User: The target is a toxin from Rhodobacterales.

Target sequence: MADPRWVIRPAARADLAAIWRYGLETWGEAQADAYADSLFALFDLLADFPEMARERSEFTPPVRIHPSGAHLVIYRLEQGCPDILRILHARQDLTAYLSE

Starting nanobody, numbered sequentially along the chain: QWQLVESGGGLVQAGGSLRLSCTASGFKFRIVDEGWYRQTAGNEREWVALIVIARRITYADSVKGRFTISRDNAKNTVYLQMNSLKPEDTAVYYCTAEFYITADTKLRYWGQGTPVTVSS

Co-folded model of the target and the binder:
């Protein structure tokens, strides 16, 4: 039995699925898969260095934000474990998505 | 258009091994939760093994140490390696995948099932 090194919330799971589908339609399967791999690799890196992105108090509740390609990975720490909240396009209005 | 296709079931003697495969088309296992359930005659489907998207793997107590779930992302295929099989493992084995459309909306898909018979 393996304990998770990071967890991913339902909204971020939906974000990931939408990103993969967009990539499939735009770049094709190989590039969509490689992009998803880079996101998973970042999640593993965040597990190794949970505080590498600073906490952003301008959001309520505060979150940590790390870029990955065209997207921003939005997370918090739960007992030192990354909890992936959203994966949003870098040009999106974060206030609209994070004030909920 | 979305499909799960199981294979690898059959008849095996107690103590033997089988490897089940499940290949997905129309979506990728990597971005979903997937796994195996089984169903004996007259009973509800029961959980066997799951891979959660965060790479957490869980097993039913009755199969721990004997069954191993794995995924080959290049082939979009999930495997169930079944060792030290017992007659009580006799069941129809179903591949399943569950994913989120939105934070509040989930979809679950099932394969057609592959029968496994373990003779004493």
């Amino acid at each position: 039995m393996a304990d998770p090194r990071w967890v991913i919330r339902p909204a971020a799971r939906a974000d990931l699925a939408a990103i993969w589908r967009y990539g499939l339609e735009t770049w094709g399967e190989a590039q969509a898969d490689a992009y998803a791999d880079s996101l998973f690799a970042l999640f593993d890196l965040l597990a190794d260095f949970p505080e590498m992105a600073r906490e952003r108090s301008e959001f309520t509740p505060p979150v940590r934000i790390h870029p990955s390609g065209a997207h921003l990975v939005i997370y918090r720490l739960e007992q030192g474990c990354p909890d992936i909240l959203r994966i949003l396009h870098a040009r999106q209005d974060l206030t609209a998505y994070l004030s909920e | 258009q979305w499909q799960l296709v199981e294979s690898g079931g059959g008849l095996v003697q107690a103590g033997g091994s089988l490897r089940l495969s499940c290949t997905a088309s129309g979506f990728k296992f990597r971005i979903v939760d997937e796994g195996w359930y089984r169903q004996t005659a007259g009973n509800e489907r029961e959980w066997v093994a799951l891979i959660v998207i965060a790479r957490r793997i869980t097993y039913a107590d009755s199969v721990k140490g004997r069954f191993t779930i794995s995924r080959d992302n290049a082939k979009n295929t999930v495997y169930l390696q079944m060792n030290s099989l017992k007659p009580e493992d006799t069941a129809v084995y179903y591949c399943t995948a569950e994913f989120y459309i939105t934070a509040d909306t989930k979809l679950r898909y099932w394969g057609q099932g592959t029968p496994v018979t373990v003779s004493s």

Expert: All structures and binding outcomes here are predictions, with no experimental measurements behind them.

User: The first step is Y100W in the binder's CDR3, where tyrosine rests against target P10, R13 and A14. What happens?

Expert: Predicted affinity falls, so Y100 stays. The variant cannot be placed reliably on the target; perhaps the larger indole fits this helical surface poorly.

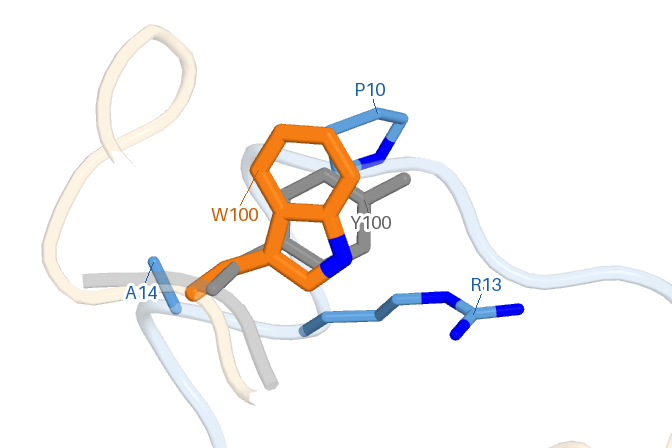
Y100W beside target P10, R13 and A14, with the old side chain gray, the new one orange and target residues blue. Here and below, any dashes link polar atoms that lie close in one sampled model; the text follows the consensus of the predictions, so the two can differ.

User: In CDR2, A54 touches target W6. What does A54M do?

Expert: Predicted binding is essentially unchanged, and the incumbent stays. Methionine contacts target F40 instead of W6, apparently trading one hydrophobic contact for another.

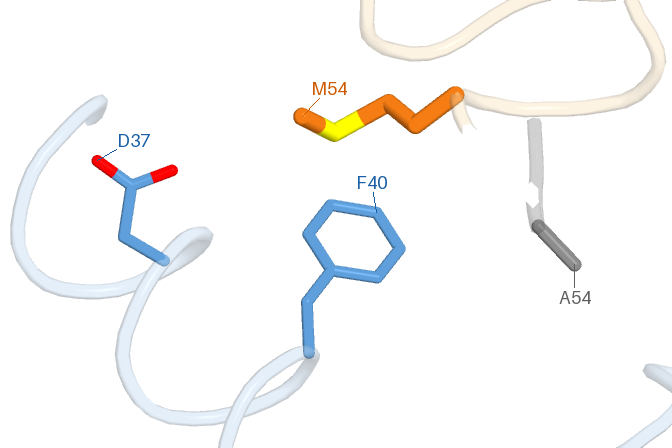
A54M near target D37 and F40, with the old binder laid onto the new pose.

User: In CDR1, K28 lies against target W20 and E29, forming salt bridges with target E29 and D33. How about K28R?

Expert: It ranks higher and becomes the incumbent. Arginine keeps the same partners, while binder I31 gains contact with target F40. The flat guanidinium group may suit a site combining an aromatic ring with carboxylates.

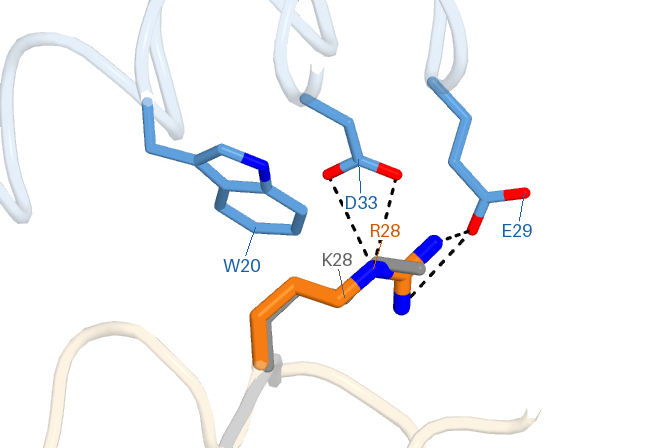
K28R with target W20, E29 and D33.

User: And A54T, at the alanine beside target W6?

Expert: Predicted affinity rises, so T54 is kept. It touches both target P4 and W6, suggesting that a small branched side chain fits this loop more fully. Binder R30 also gains target F40 while losing contact with target D33, including a hydrogen bond to its backbone.

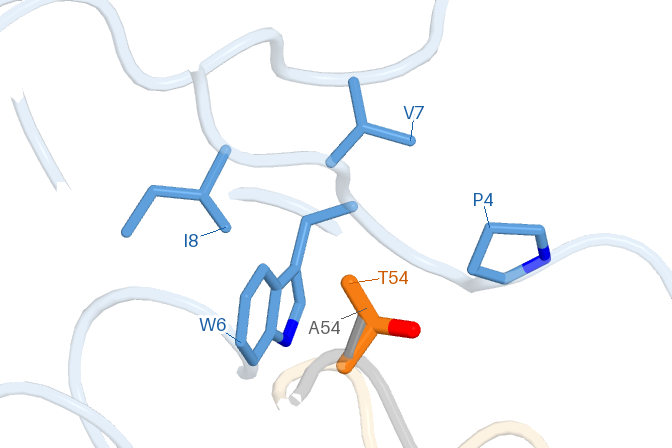
A54T with target P4, W6, V7 and I8.

User: I57 in CDR2 only grazes target M1. What follows from I57D?

Expert: Predicted binding is much weaker, and I57 stays. Aspartate makes no lasting target contact, and binder R55 is no longer near target R5. These contacts do not explain so large a loss.

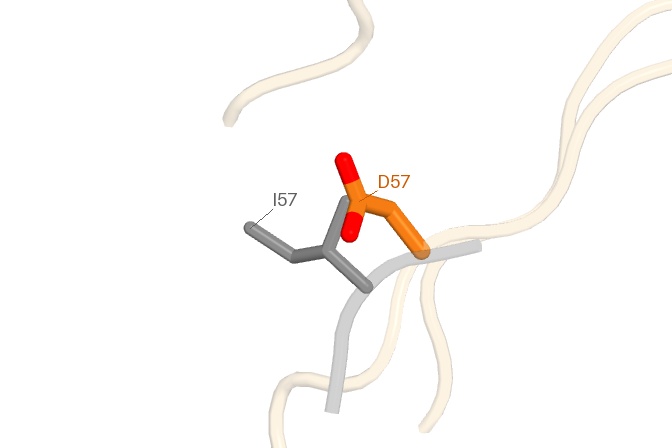
I57D, with no target residue close enough to draw.

User: What about Y100R, replacing the ring against target P10, R13 and A14?

Expert: It ranks far below the incumbent. Arginine reaches the same residues but brings a positive charge close to target R13, so repulsion is a likely cause.

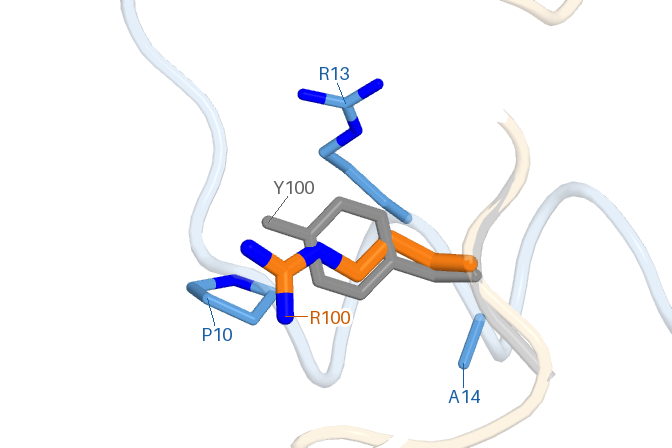
Y100R with target P10, R13 and A14.

User: I31 in CDR1 nestles against target L16, W20 and F40. How does I31P fare?

Expert: It is a far poorer predicted binder and is dropped. No dependable binding geometry emerges. Proline probably covers less of this hydrophobic patch and may distort the loop backbone.

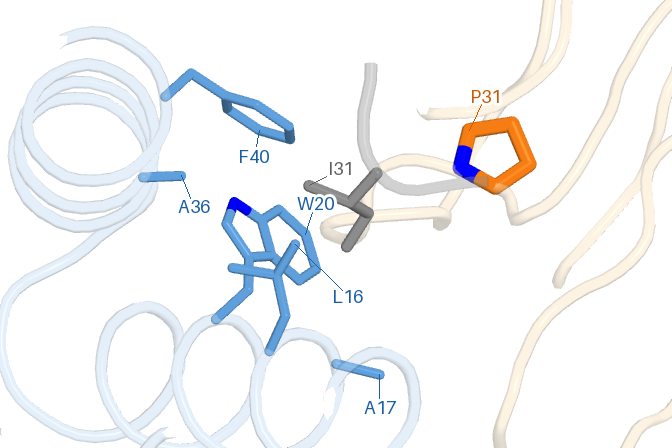
I31P laid onto the earlier pose, with target L16, W20 and F40.

User: I53 in CDR2 contacts target R13 and F40. What is the effect of I53Q?

Expert: The predicted effect is strongly negative, so I53 remains. The variant's placement is uncertain, but a polar amide plausibly suits the phenyl ring and arginine's hydrocarbon stem less well than isoleucine does.

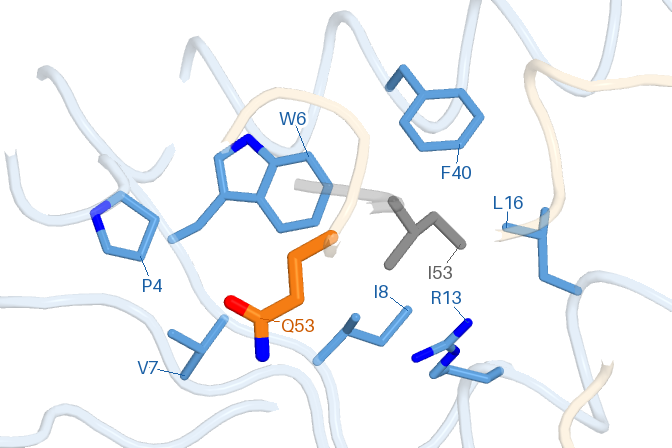
I53Q laid onto the earlier pose, near target I8, R13 and F40.

User: Binder R28 touches target W20 and D33 and pairs with the charges of target E29 and D33. What does R28H give?

Expert: Predicted affinity falls, and R28 stays. Histidine still touches target W20 and D33 and hydrogen-bonds to target D37, but the salt bridges disappear. Being shorter and mostly neutral, it probably complements this acidic patch less well.

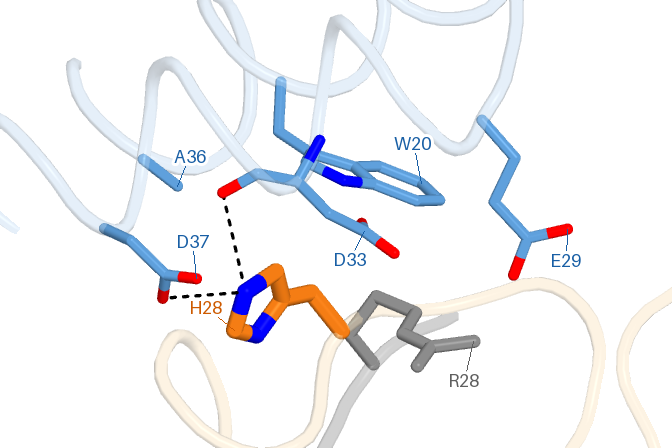
R28H with target W20, E29, D33 and D37.

User: And I57M, where isoleucine brushes target M1?

Expert: It ranks lower, leaving the incumbent in place. Methionine finds no stable target partner. Since aspartate also loses here, isoleucine may support the nanobody's own conformation, though the contacts cannot establish that.

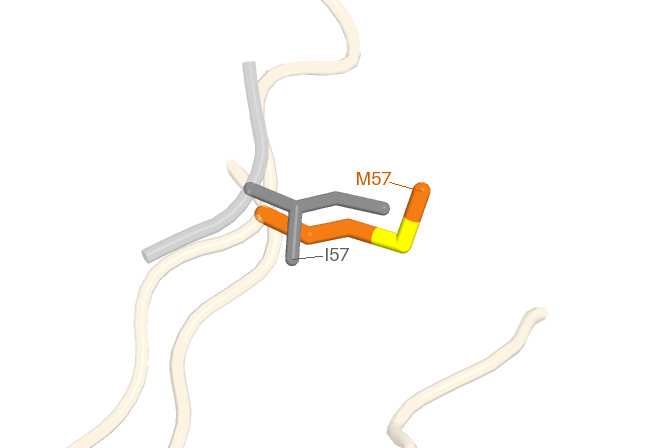
I57M, with no target residue within drawing distance.

User: What does I31L do at the contact with target L16, W20 and F40?

Expert: Predicted binding is stronger, and L31 is carried forward. Its partners are unchanged, so the gain may come from leucine's branching fitting the patch more closely.

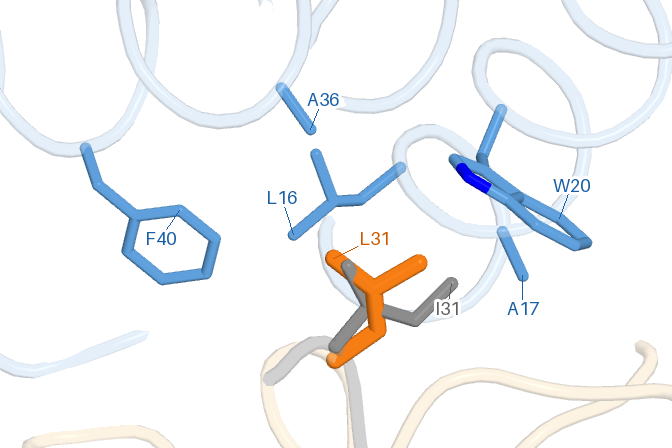
I31L with target L16, W20 and F40.

User: R55 in CDR2 forms a salt bridge with target D44 but sits near the positive target R5. How about R55G?

Expert: This is a poorer predicted binder, so R55 stays. Glycine holds no target contact, and binder R30 loses its salt bridge with target D37. The lost bridges seem to outweigh any relief from repulsion.

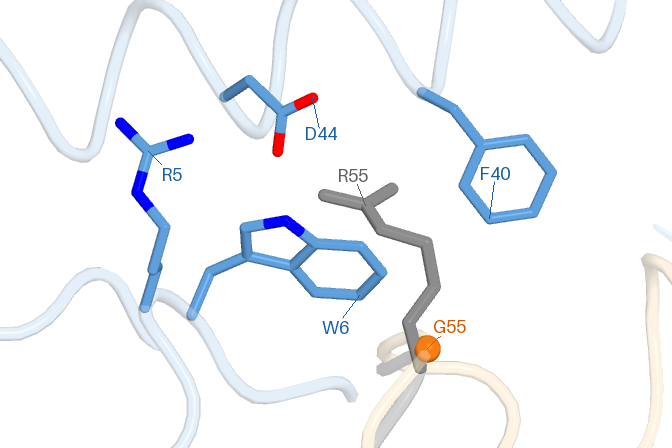
R55G with target R5, W6, F40 and D44.

User: Binder T54 touches target P4 and W6. What happens with T54A?

Expert: Predicted affinity falls, and T54 is retained. Alanine keeps only target W6. Binder R56 picks up target P4, but binder R55 loses its bridge to target D44. Threonine may both fill space and help position its neighbors.

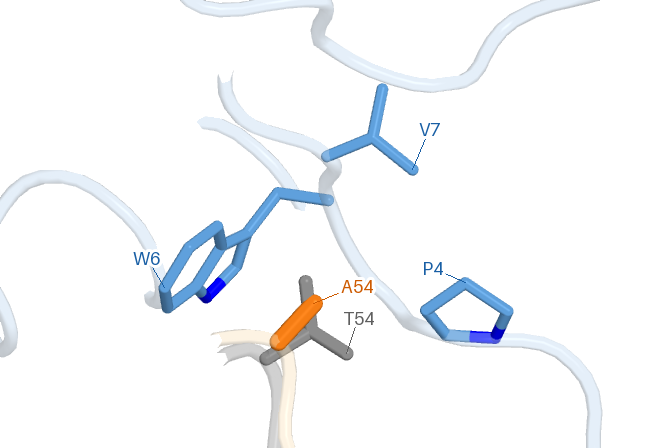
T54A with target P4, W6 and V7.

User: V32 in CDR1 skims target R13, while R56 in CDR2 hardly reaches target A2 and P4. What about V32E/R56T?

Expert: The pair ranks higher and becomes the incumbent. E32 forms a salt bridge with target R13, and T56 contacts target M1. Binder E98 gains a backbone hydrogen bond to target R13, while binder Y100 loses target A14. The added charge pairing plausibly helps, but neither substitution is tested alone.

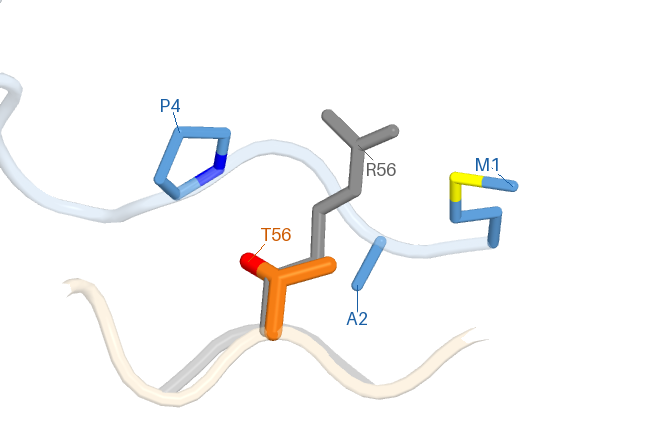
R56T with target M1, A2 and P4.

User: Binder L31 meets target L16, W20 and F40, and the binder's own D33, in CDR1, forms a salt bridge with target R13. How does L31I/D33Q fare?

Expert: Predicted binding is far weaker, and neither substitution is kept. The complex has no reliable arrangement. The pair undoes the favorable leucine and removes a negative charge beside target R13; both may contribute, in unknown proportions.

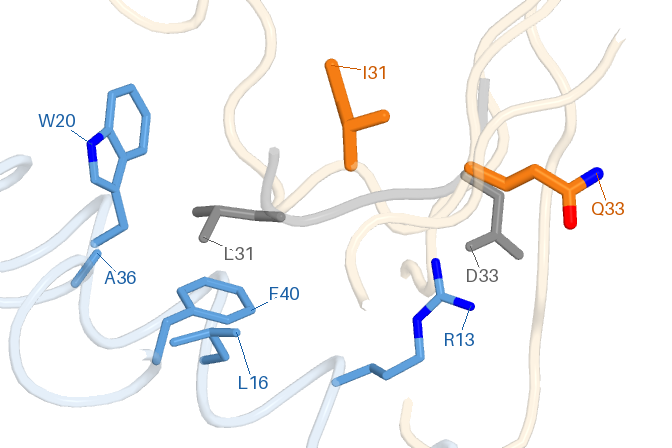
L31I/D33Q laid onto the earlier pose, with target R13, L16, W20 and F40.

User: What about D33Y alone, at that bridge to target R13?

Expert: Predicted affinity falls sharply, so binder D33 stays. The variant's position is unresolved. Tyrosine cannot supply the salt bridge, and its bulk may crowd the site.

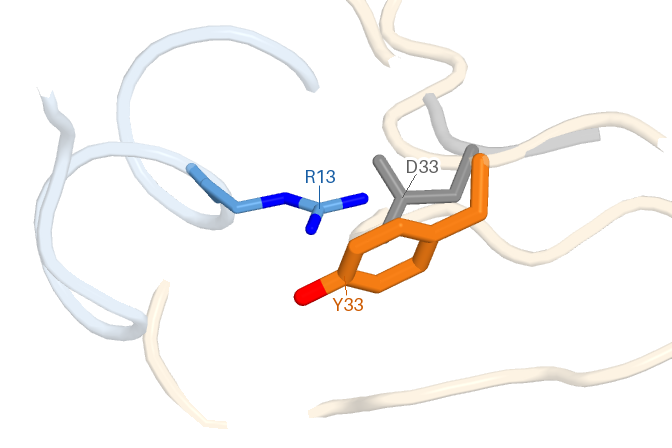
D33Y laid onto the earlier pose, beside target R13.

User: And D33E, replacing the same partner of target R13?

Expert: It ranks far lower and is set aside. Glutamate lies against target R13 and keeps the salt bridge, so the contacts do not explain the loss. The position may need aspartate's short reach as well as its charge.

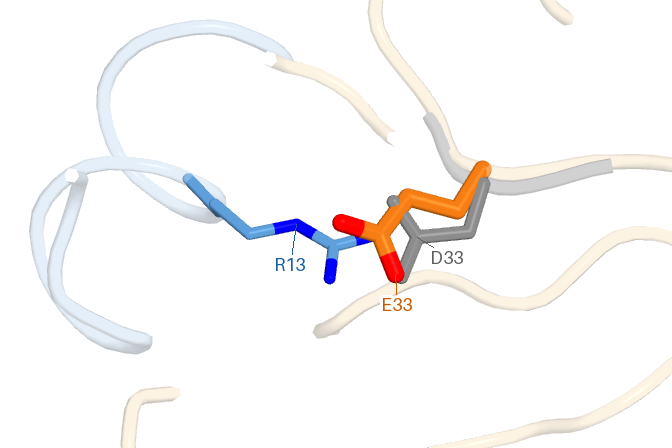
D33E with target R13.

User: Binder I53 now contacts target I8, R13 and F40. What does I53L do?

Expert: The predicted effect is strongly negative, and the incumbent stands. No trustworthy placement is available to inspect. With glutamine and leucine both losing heavily, isoleucine's branching near the backbone may matter beyond hydrophobicity alone.

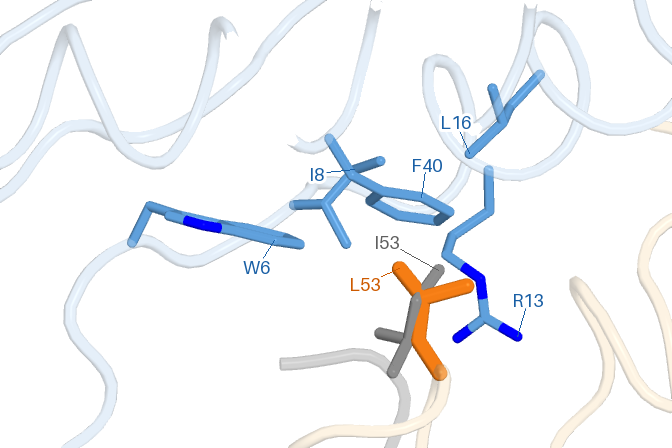
I53L near target I8, R13 and F40.

User: Which design ranks highest overall?

Expert: The one carrying K28R/I31L/V32E/A54T/R56T. It is a far better predicted binder than the start, with a confidently modelled interface.

Final sequence: QWQLVESGGGLVQAGGSLRLSCTASGFRFRLEDEGWYRQTAGNEREWVALIVITRTITYADSVKGRFTISRDNAKNTVYLQMNSLKPEDTAVYYCTAEFYITADTKLRYWGQGTPVTVSS

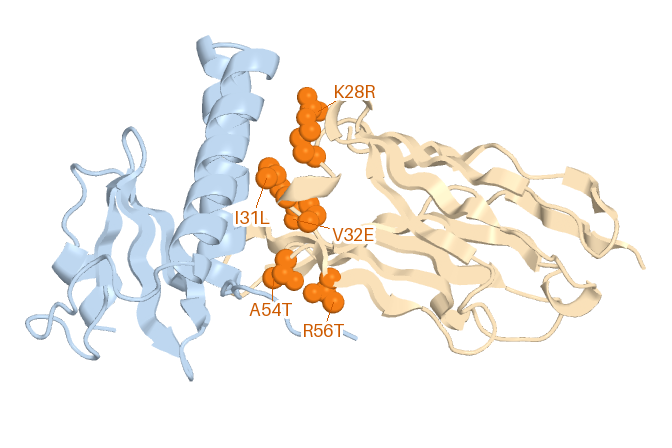
The final complex, with the target pale blue, the binder pale orange and side chains that differ from the start as orange spheres.

User: What does this target want from a binder?

Expert: The predictions favor closely fitted hydrophobic contacts: leucine at binder position 31 against target L16, W20 and F40, and isoleucine at 53 against target I8, R13 and F40. Threonine at 54 suits target P4 and W6, and tyrosine at 100 suits target P10 and R13.

They also favor complementary charges. Binder E32 and D33 pair with target R13, binder R28 with target E29 and D33, and binder R55 with target D44. Binder R30 pairs with target D37, though no step varies it.

They disfavor a positive charge beside target R13, the removal of salt bridges, proline at binder position 31, and aspartate or methionine in place of binder I57. Similar chemistry is no guarantee either: Y100W lowers predicted affinity, and D33E and I53L lower it greatly, so side-chain length and shape appear to matter alongside charge and hydrophobicity.